An antibody Fv against nucleoside diphosphate kinase

A leucine on a loop of nucleoside diphosphate kinase marks this site, with aromatic side chains from the antibody's heavy chain (HC) gathered around it. The light chain (LC) covers neighbouring loops. Every structure and every effect on binding described here is computed, and none is measured.

Target sequence: MLEKTLLIIKPDGVKRKLIGEIIKRVENKNLNIIEMKMERVTLAKAEAHYEVHKEKPFYKGLIEFITSGPVVLMVVEGENAIEIIRHLAGETSPTKALPGTIRGDFSLDILENVVHTSDSKENADKEIKNFFK

Starting Fv: VH: QVQLVQSGAEVKKPGSSVKVSCKASGGTYKNYKFSWVRQAPGQGLEYLGWIHLNDDYTKYNEKFKGRVTITADKSTSTAYMELSSLRSEDTAVYYCAREVKIRNLGLFHIEYWGQGTMVTVSS VL: DVVMTQSPLSLPVTLGQPASISCRSSQSVEFDDGDTLLYWFQQRPGQSPRRLIYKVSNRDSGVPDRFSGSGSGTDFTLKISRVEAEDVGVYYCMQQLVSPSTFGQGTKLEIK

In silico complex, binder last:
């Protein structure tokens, strides 16, 4: 079944010039990038995106970071795209991300983990709507 | 074996600036960060910020944003921390540290510390 | 910033006796995956700090087994089962979840 997922290259990935590297890794998985834009995330969109984390001690840091500079937003489509893109990105935990994944290769700090990927079909649909309406 | 050697102690007047250097020796270039941490007399440790040597990406403690500048010279494996508009409260030992990513820890962790540089700010 | 509060700030101990140092964070330092990013450092007199414990309870390489860490949530403890003369120094907890990483104010361990 074809799925859509959201991939965000975060402000650290943009500033560190990792856009091309990440796009290459996505295309090497034989997935389709069907929408792509670069923009600065507004406070409203950031708060909507991170709402499930609003009670977490790191919430304020997430909001400040995602709004600190331009991001690249991508809708990626393909069979099992959500799982494939999650595997490509690596574990969200900085202590568990394996070498060969985007986060394992490039993360510099707990919040500066280069990419966001959707964790489920429900969240992918919600996240895409938030950023690409 | 890696050593971090810092520049010598400094005495400064309020309102001036100080620039402390930290030279890494004994290794080849690798993916690591230089971090700066200070320790005021009789007080604890406080991060100022860090620089990722490979791409010059920097992060500062917001408390010091606007007064601290961290730079690096890859050709000499040297990091610099400059603190401006000095106040008496900035009197401290300033440490550089090298952080590396350790597979089993997943985050960058301090592997080596410099010897410290005493900066004294007095009128 | 996450405030790390240590107790006691001064800890005189008789050689061979246990020591216990408390650290409290102003908010949880647990990440979504269950890892708790809480660390302990030792600074011997005249030396740079040295990491003892990472992620609450894991001893760093070369750290004697008389050192142990425990805790959860916002309350953490470093214990030394039998204090030796070489253990004199200042001990710091640190969190690495919320930027900037922050340290406790330190606990000075002395032999009385």
């Amino acid at each position: 079944m074809l799925e859509k997922t959201l991939l965000i290259i975060k402000p650290d990935g943009v500033k560190r010039k990792l856009i091309g590297e990440i796009i290459k890794r996505v295309e090497n998985k034989n997935l389709n990038i069907i929408e792509m834009k670069m923009e600065r995330v507004t406070l409203a969109k950031a708060e909507a995106h991170y709402e499930v984390h609003k009670e977490k001690p790191f919430y304020k840091g997430l909001i400040e970071f995602i709004t600190s500079g331009p991001v690249v937003l991508m809708v990626v489509e393909g069979e099992n795209a959500i799982e494939i893109i999650r595997h490509l990105a690596g574990e969200t935990s900085p202590t568990k991300a394996l070498p060969g994944t985007i986060r394992g290769d490039f993360s510099l700090d707990i919040l500066e983990n280069v990419v966001h990927t959707s964790d489920s079909k429900e969240n992918a649909d919600k996240e895409i709507k938030n950023f690409f309406k | 074996q890696v050593q971090l050697v810092q520049s010598g102690a400094e005495v400064k007047k309020p309102g001036s600036s100080v620039k402390v250097s930290c030279k890494a020796s004994g290794g080849t270039y690798k993916n690591y960060k230089f971090s700066w941490v200070r320790q005021a007399p009789g007080q604890g440790l406080e991060y100022l910020g860090w620089i990722h040597l490979n791409d010059d990406y920097t992060k500062y403690n917001e408390k010091f944003k606007g007064r601290v500048t961290i730079t690096a010279d890859k050709s000499t494996s040297t990091a610099y921390m400059e603190l401006s508009s000095l106040r008496s409260e900035d009197t401290a030992v300033y440490y550089c540290a090298r952080e590396v990513k350790i597979r089993n820890l997943g985050l960058f962790h301090i592997e080596y510390w410099g010897q410290g540089t005493m900066v004294t700010v007095s009128s | 910033d996450v405030v790390m509060t240590q107790s006691p700030l001064s800890l005189p101990v008789t050689l061979g006796q246990p020591a216990s140092i408390s650290c409290r964070s102003s908010q949880s330092v647990e990440f979504d995956d269950g890892d708790t990013l809480l660390y302990w450092f030792q600074q011997r007199p005249g030396q740079s700090p040295r990491r003892l414990i990472y992620k609450v309870s894991n001893r760093d390489s070369g750290v004697p087994d008389r050192f142990s860490g425990s805790g959860s949530g916002t309350d953490f403890t470093l214990k030394i089962s039998r204090v030796e003369a070489e253990d004199v120094g200042v001990y710091y907890c640190m969190q690495q979840l919320v930027s900037p990483s922050t340290f406790g104010q330190g606990t000075k361990l002395e032999i009385k």

Numbering is sequential along each chain and follows no antibody scheme. Binder residues carry HC or LC, and all others belong to the target. Each trial is compared with the parent, the best design up to that point.

For predicted binding to the target, is the LC Gln96→Arg variant an upgrade or a downgrade? An upgrade, and it becomes the parent. The glutamine in CDR-L3 only grazes target Ile110, whereas the longer, positively charged arginine forms a salt bridge with target Asp109. HC Lys33 also pairs with that aspartate, and HC Trp50 settles against target Glu112. The new charge pairing appears to outweigh the loss of HC Tyr57's hydrogen bond to Glu112 and of LC Phe31's contact with target Phe58.

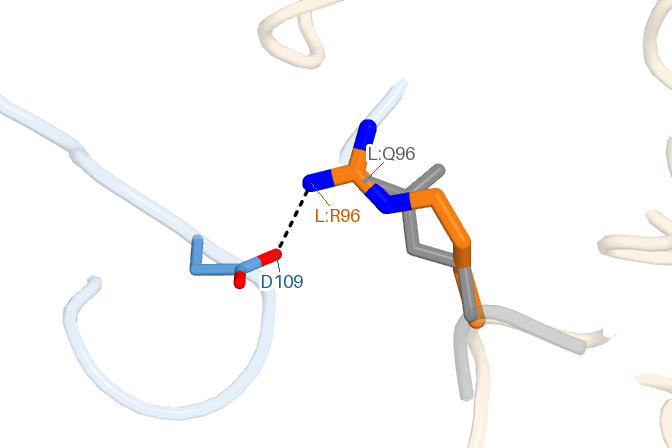
LC Gln96→Arg beside target Asp109, with the old side chain in gray, the new one in orange and the target in blue. Dashes in these pictures mark polar contacts in a single prediction; the text follows the consensus of the predictions, so the two can differ.

What impact does LC Asp33→Ser have on binding strength? Predicted strength is about the same, and the parent stays. In CDR-L1, the aspartate rests against target Ser93, hydrogen-bonds to it and forms a salt bridge with target Lys96. Serine keeps only a faint touch on Lys96. These polar contacts seem to add little on balance, perhaps because water can satisfy the same groups.

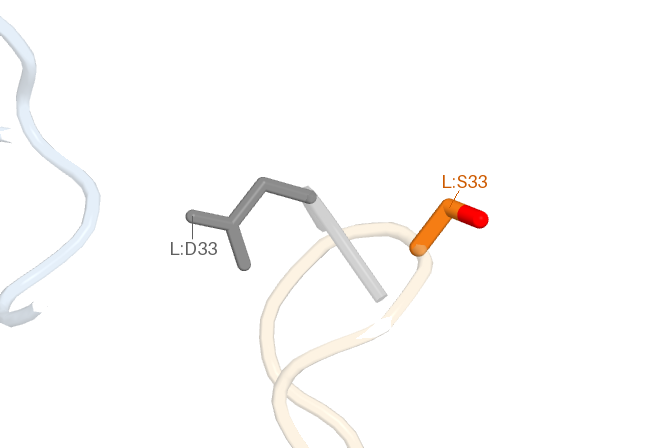
LC Asp33→Ser, with the old binder laid onto the new pose.

Is binding impaired by HC Asn31→Tyr? Yes, severely in the prediction, and the replacement is dropped. Neither side chain at this CDR-H1 position holds a steady contact with the target, so direct contacts do not explain the result. Elsewhere, HC Lys33 loses its salt bridge with target Asp109, HC Trp50 leaves Glu112 and HC Leu107 leaves Thr95, although HC Tyr57 regains its hydrogen bond to Glu112. The bulky ring may disturb how the neighbouring loops sit.

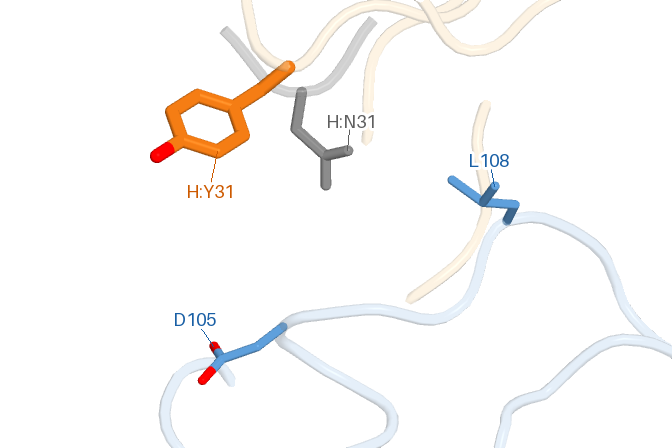
HC Asn31→Tyr, shown with target Asp105 and Leu108.

Does HC Phe108→Leu undermine what the parent already does well? Yes, modelled binding weakens, and the phenylalanine stays. Its ring in CDR-H3 lies against target Leu108, the loop leucine that marks the site. The smaller replacement finds no lasting contact. HC Tyr57 also comes away from target Leu108, and HC Lys33 no longer pairs with Asp109. The ring probably both covers the target leucine and helps hold the surrounding side chains in place.

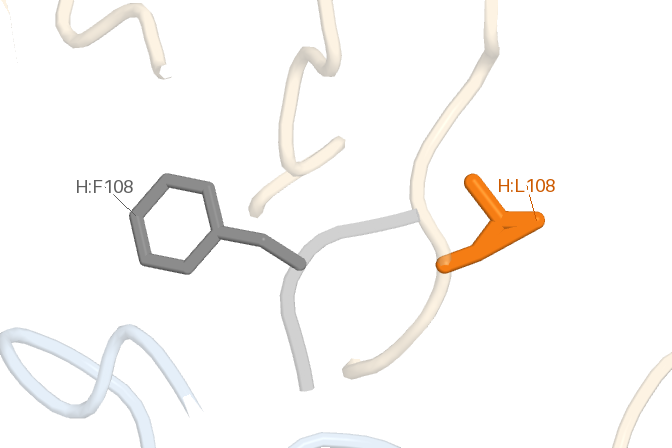
HC Phe108→Leu, with the old binder superimposed on the new pose.

What does HC Tyr57→Asn do to binding? It greatly weakens predicted binding and is not kept. This CDR-H2 tyrosine spans target Asp12, Lys15 and Arg16 in a helical stretch, along with target Leu108 and Glu112 on the loop. The asparagine variant cannot be placed on the target with confidence, so its contacts are unknown. A short amide is unlikely to replace the broad surface that the ring offers to both parts of the site.

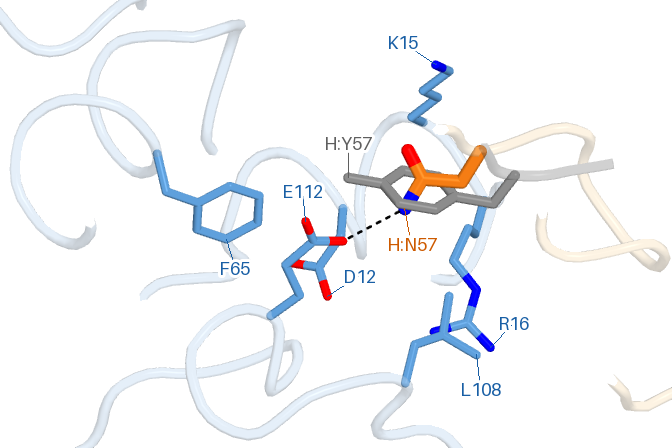
HC Tyr57→Asn, shown with target Asp12, Lys15, Arg16, Phe65, Leu108 and Glu112.

Is the HC Leu105→Gly variant an upgrade or a downgrade? A predicted upgrade, and it joins LC Arg96 in the parent. The leucine in CDR-H3 only brushes target Pro94, Thr95 and Lys96, and the glycine is just as lightly in touch with Pro94, Ala97 and Pro99. The contacts do not account for the gain. Removing a greasy side chain with little to rest on, or freeing the backbone, may let the loop settle more easily.

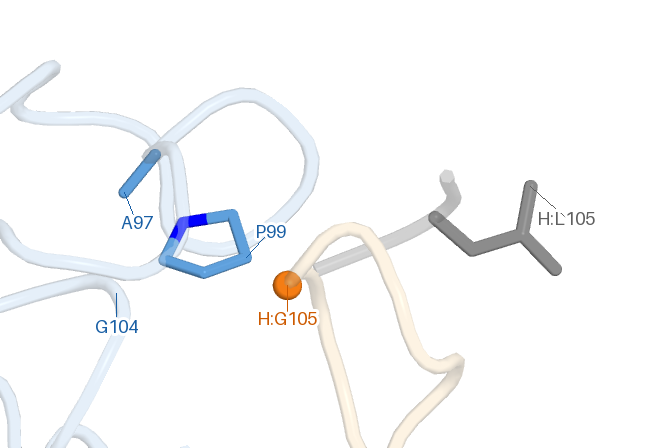
HC Leu105→Gly near target Ala97, Pro99 and Gly104, with the old binder laid onto the new pose.

How does LC Asp32→Glu affect binding strength? Computed strength is essentially unaffected, so the parent is retained. The CDR-L1 aspartate forms a salt bridge with target Lys56. Glutamate has the same charge on a longer arm, yet it gives up that pairing and merely skims target His53 and Thr92, while LC Asp33 loses its packing against Ser93. The bridge to Lys56 therefore looks dispensable.

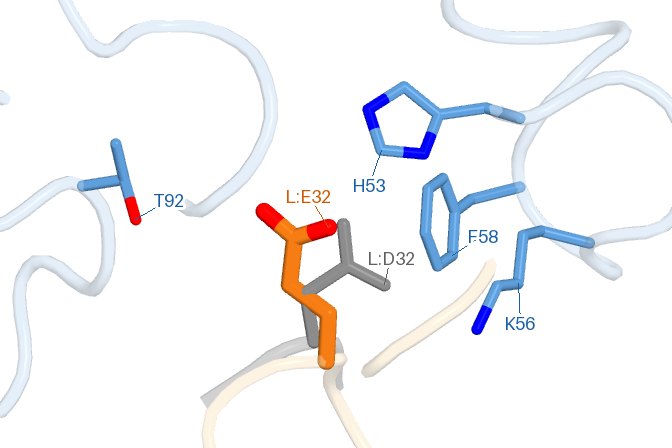
LC Asp32→Glu, shown with target His53, Lys56, Phe58 and Thr92.

Does HC Leu107→Phe impair binding? Yes, it is predicted to, and the leucine remains. From CDR-H3, the leucine fits among target Pro94, Thr95, Asp109 and Ile110, linking separate loops. Phenylalanine holds only Pro94 and Thr95, and both HC Lys33 and LC Arg96 lose their salt bridges with Asp109. Contacts gained elsewhere, at Glu112 and Phe58, do not make up for this. A branched side chain seems to suit the space better than a larger, flat ring.

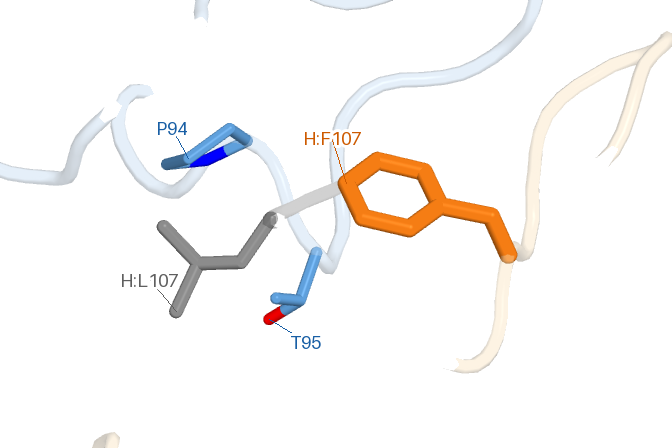
HC Leu107→Phe beside target Pro94 and Thr95, with the old binder overlaid on the new pose.

Does HC Phe108→Gln undermine the parent's hold on the target? Yes, predicted binding falls sharply, and the variant is set aside. Glutamine makes no steady contact where the ring covered target Leu108, and the whole pose shifts. HC Lys33 parts from Asp109 and HC Lys101 loses its hydrogen bond to the backbone of target Gly104, while HC His109 comes to rest on Thr95. A polar amide is presumably a poor partner for the target's nonpolar leucine.

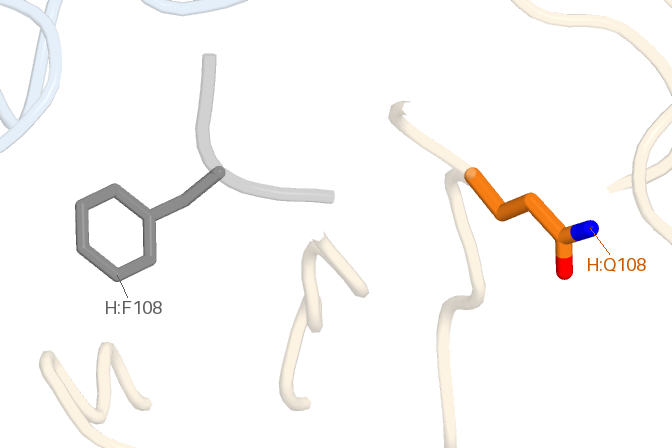
HC Phe108→Gln, with the old binder laid onto the new pose.

What does LC Ser101→Arg do to binding? It strengthens modelled binding and is carried forward with LC Arg96 and HC Gly105. The short CDR-L3 serine has no stable partner on the target, but arginine reaches Asp109 and forms a salt bridge. HC Trp50 gains a hydrogen bond to the same aspartate, while HC Lys101 gives up one to the backbone of target Ser107. As with LC Arg96, positive charge directed at this carboxylate appears to pay off.

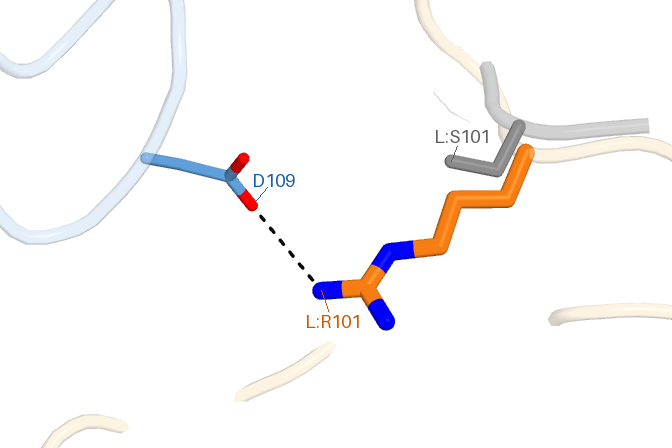
LC Ser101→Arg beside target Asp109.

For binding to the target, is LC Phe31→Tyr an upgrade or a downgrade? Neither; it is a sideways move in the prediction, and the parent stands. The CDR-L1 phenylalanine lies against target Phe58, Ser93, Pro94 and Ile110. Tyrosine retains Pro94 and Ile110, and HC Trp50 now also presses on Asp109. Either ring seems adequate for this nonpolar patch, and the added hydroxyl brings no evident benefit.

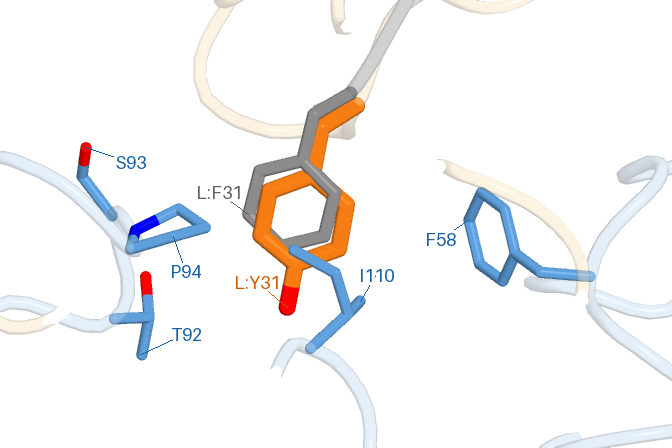
LC Phe31→Tyr, shown with target Phe58, Thr92, Ser93, Pro94 and Ile110.

What is the impact of HC Asn104→Gly on binding strength? Expected strength holds about level, and the replacement is not adopted. The CDR-H3 asparagine makes only glancing contact with target Ala97 and Pro99, and glycine with Pro99 alone, so there is little to lose. The benefit of glycine at neighbouring HC position 105 does not extend here, which argues against flexibility as a general remedy for this loop.

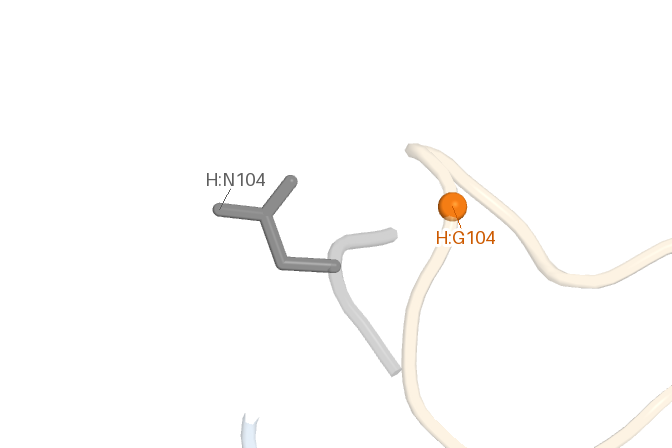
HC Asn104→Gly near target Pro99, with the old binder superimposed on the new pose.

Is binding impaired by HC Phe108→Leu now that the parent also carries HC Gly105 and LC Arg101? Yes, predicted binding is again impaired, and the parent is unchanged. The replacement scarcely reaches target Leu108, which the ring had covered. Target Asp109 loses its salt bridges with HC Lys33 and LC Arg101 and its hydrogen bond with HC Trp50, though new contacts appear at Glu112 and Leu111. This suggests that the polar network depends on good packing next door.

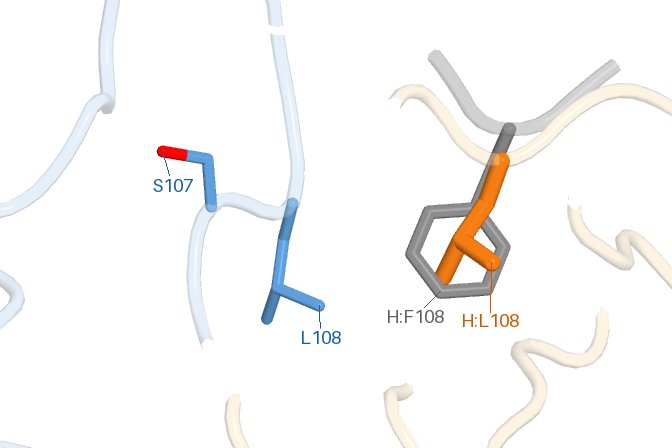
HC Phe108→Leu, shown with target Ser107 and Leu108.

Does LC Leu37→Phe undermine what the parent does well? No, it keeps pace in computed binding, though it does not displace the parent. The CDR-L1 leucine rests on target Ile110, and phenylalanine keeps that contact while extending to Thr95. There seems to be room for a larger hydrophobic side chain, but the extra contact yields no clear gain.

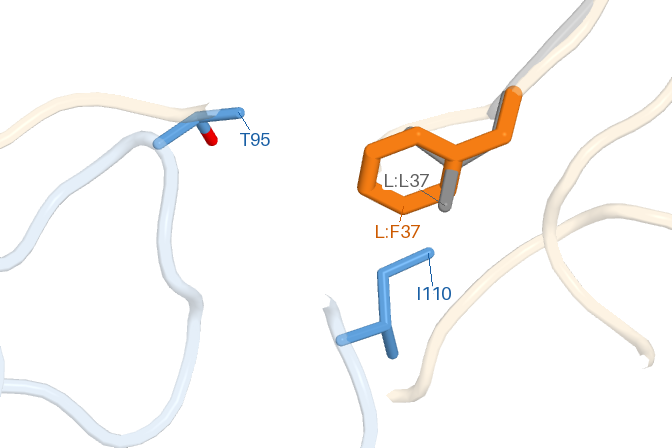
LC Leu37→Phe beside target Thr95 and Ile110.

The best design in the series is HC Leu105→Gly/LC Gln96→Arg/LC Ser101→Arg. It ranks far above the starting Fv in predicted binding, and its interface is modelled with confidence.

Final Fv: VH: QVQLVQSGAEVKKPGSSVKVSCKASGGTYKNYKFSWVRQAPGQGLEYLGWIHLNDDYTKYNEKFKGRVTITADKSTSTAYMELSSLRSEDTAVYYCAREVKIRNGGLFHIEYWGQGTMVTVSS VL: DVVMTQSPLSLPVTLGQPASISCRSSQSVEFDDGDTLLYWFQQRPGQSPRRLIYKVSNRDSGVPDRFSGSGSGTDFTLKISRVEAEDVGVYYCMQRLVSPRTFGQGTKLEIK

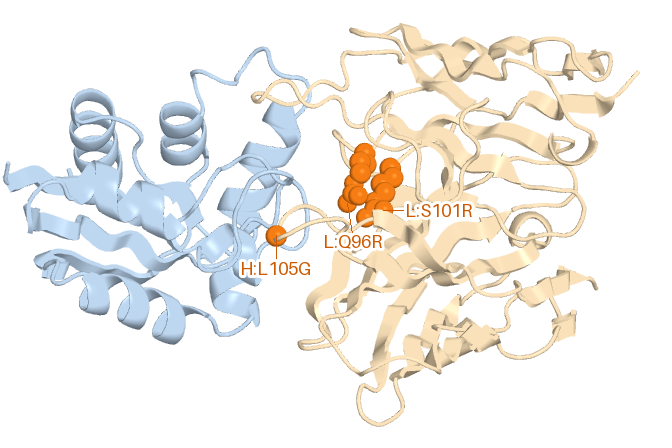
The whole final complex, with the target in pale blue, the binder in pale orange and the side chains that differ from the start as orange spheres.

What does this target want from a binder? The predictions favor aromatic cover for target Leu108 and positive charge around its neighbour Asp109. HC Trp50, HC His52, HC Tyr57 and HC Phe108 supply the cover. HC Lys33, LC Arg96 and LC Arg101 supply the charge, supported by a hydrogen bond from HC Trp50. HC Tyr57 also reaches across to the helix bearing target Arg16. In CDR-H3, leucine is favored over phenylalanine at HC position 107, and glycine over leucine at HC position 105.

CDR-L1 is more forgiving. The replacements tried there keep a hydrophobic side chain against target Ile110 or give up a salt bridge to Lys56 or Lys96, all with little predicted effect. The predictions disfavor smaller or polar substitutes for HC Tyr57 and HC Phe108, and bulky rings in place of HC Asn31 and HC Leu107. Every lower-ranked variant with a dependable pose loses the salt bridge between HC Lys33 and target Asp109, so the predictions favor keeping that aspartate engaged over gaining contacts elsewhere.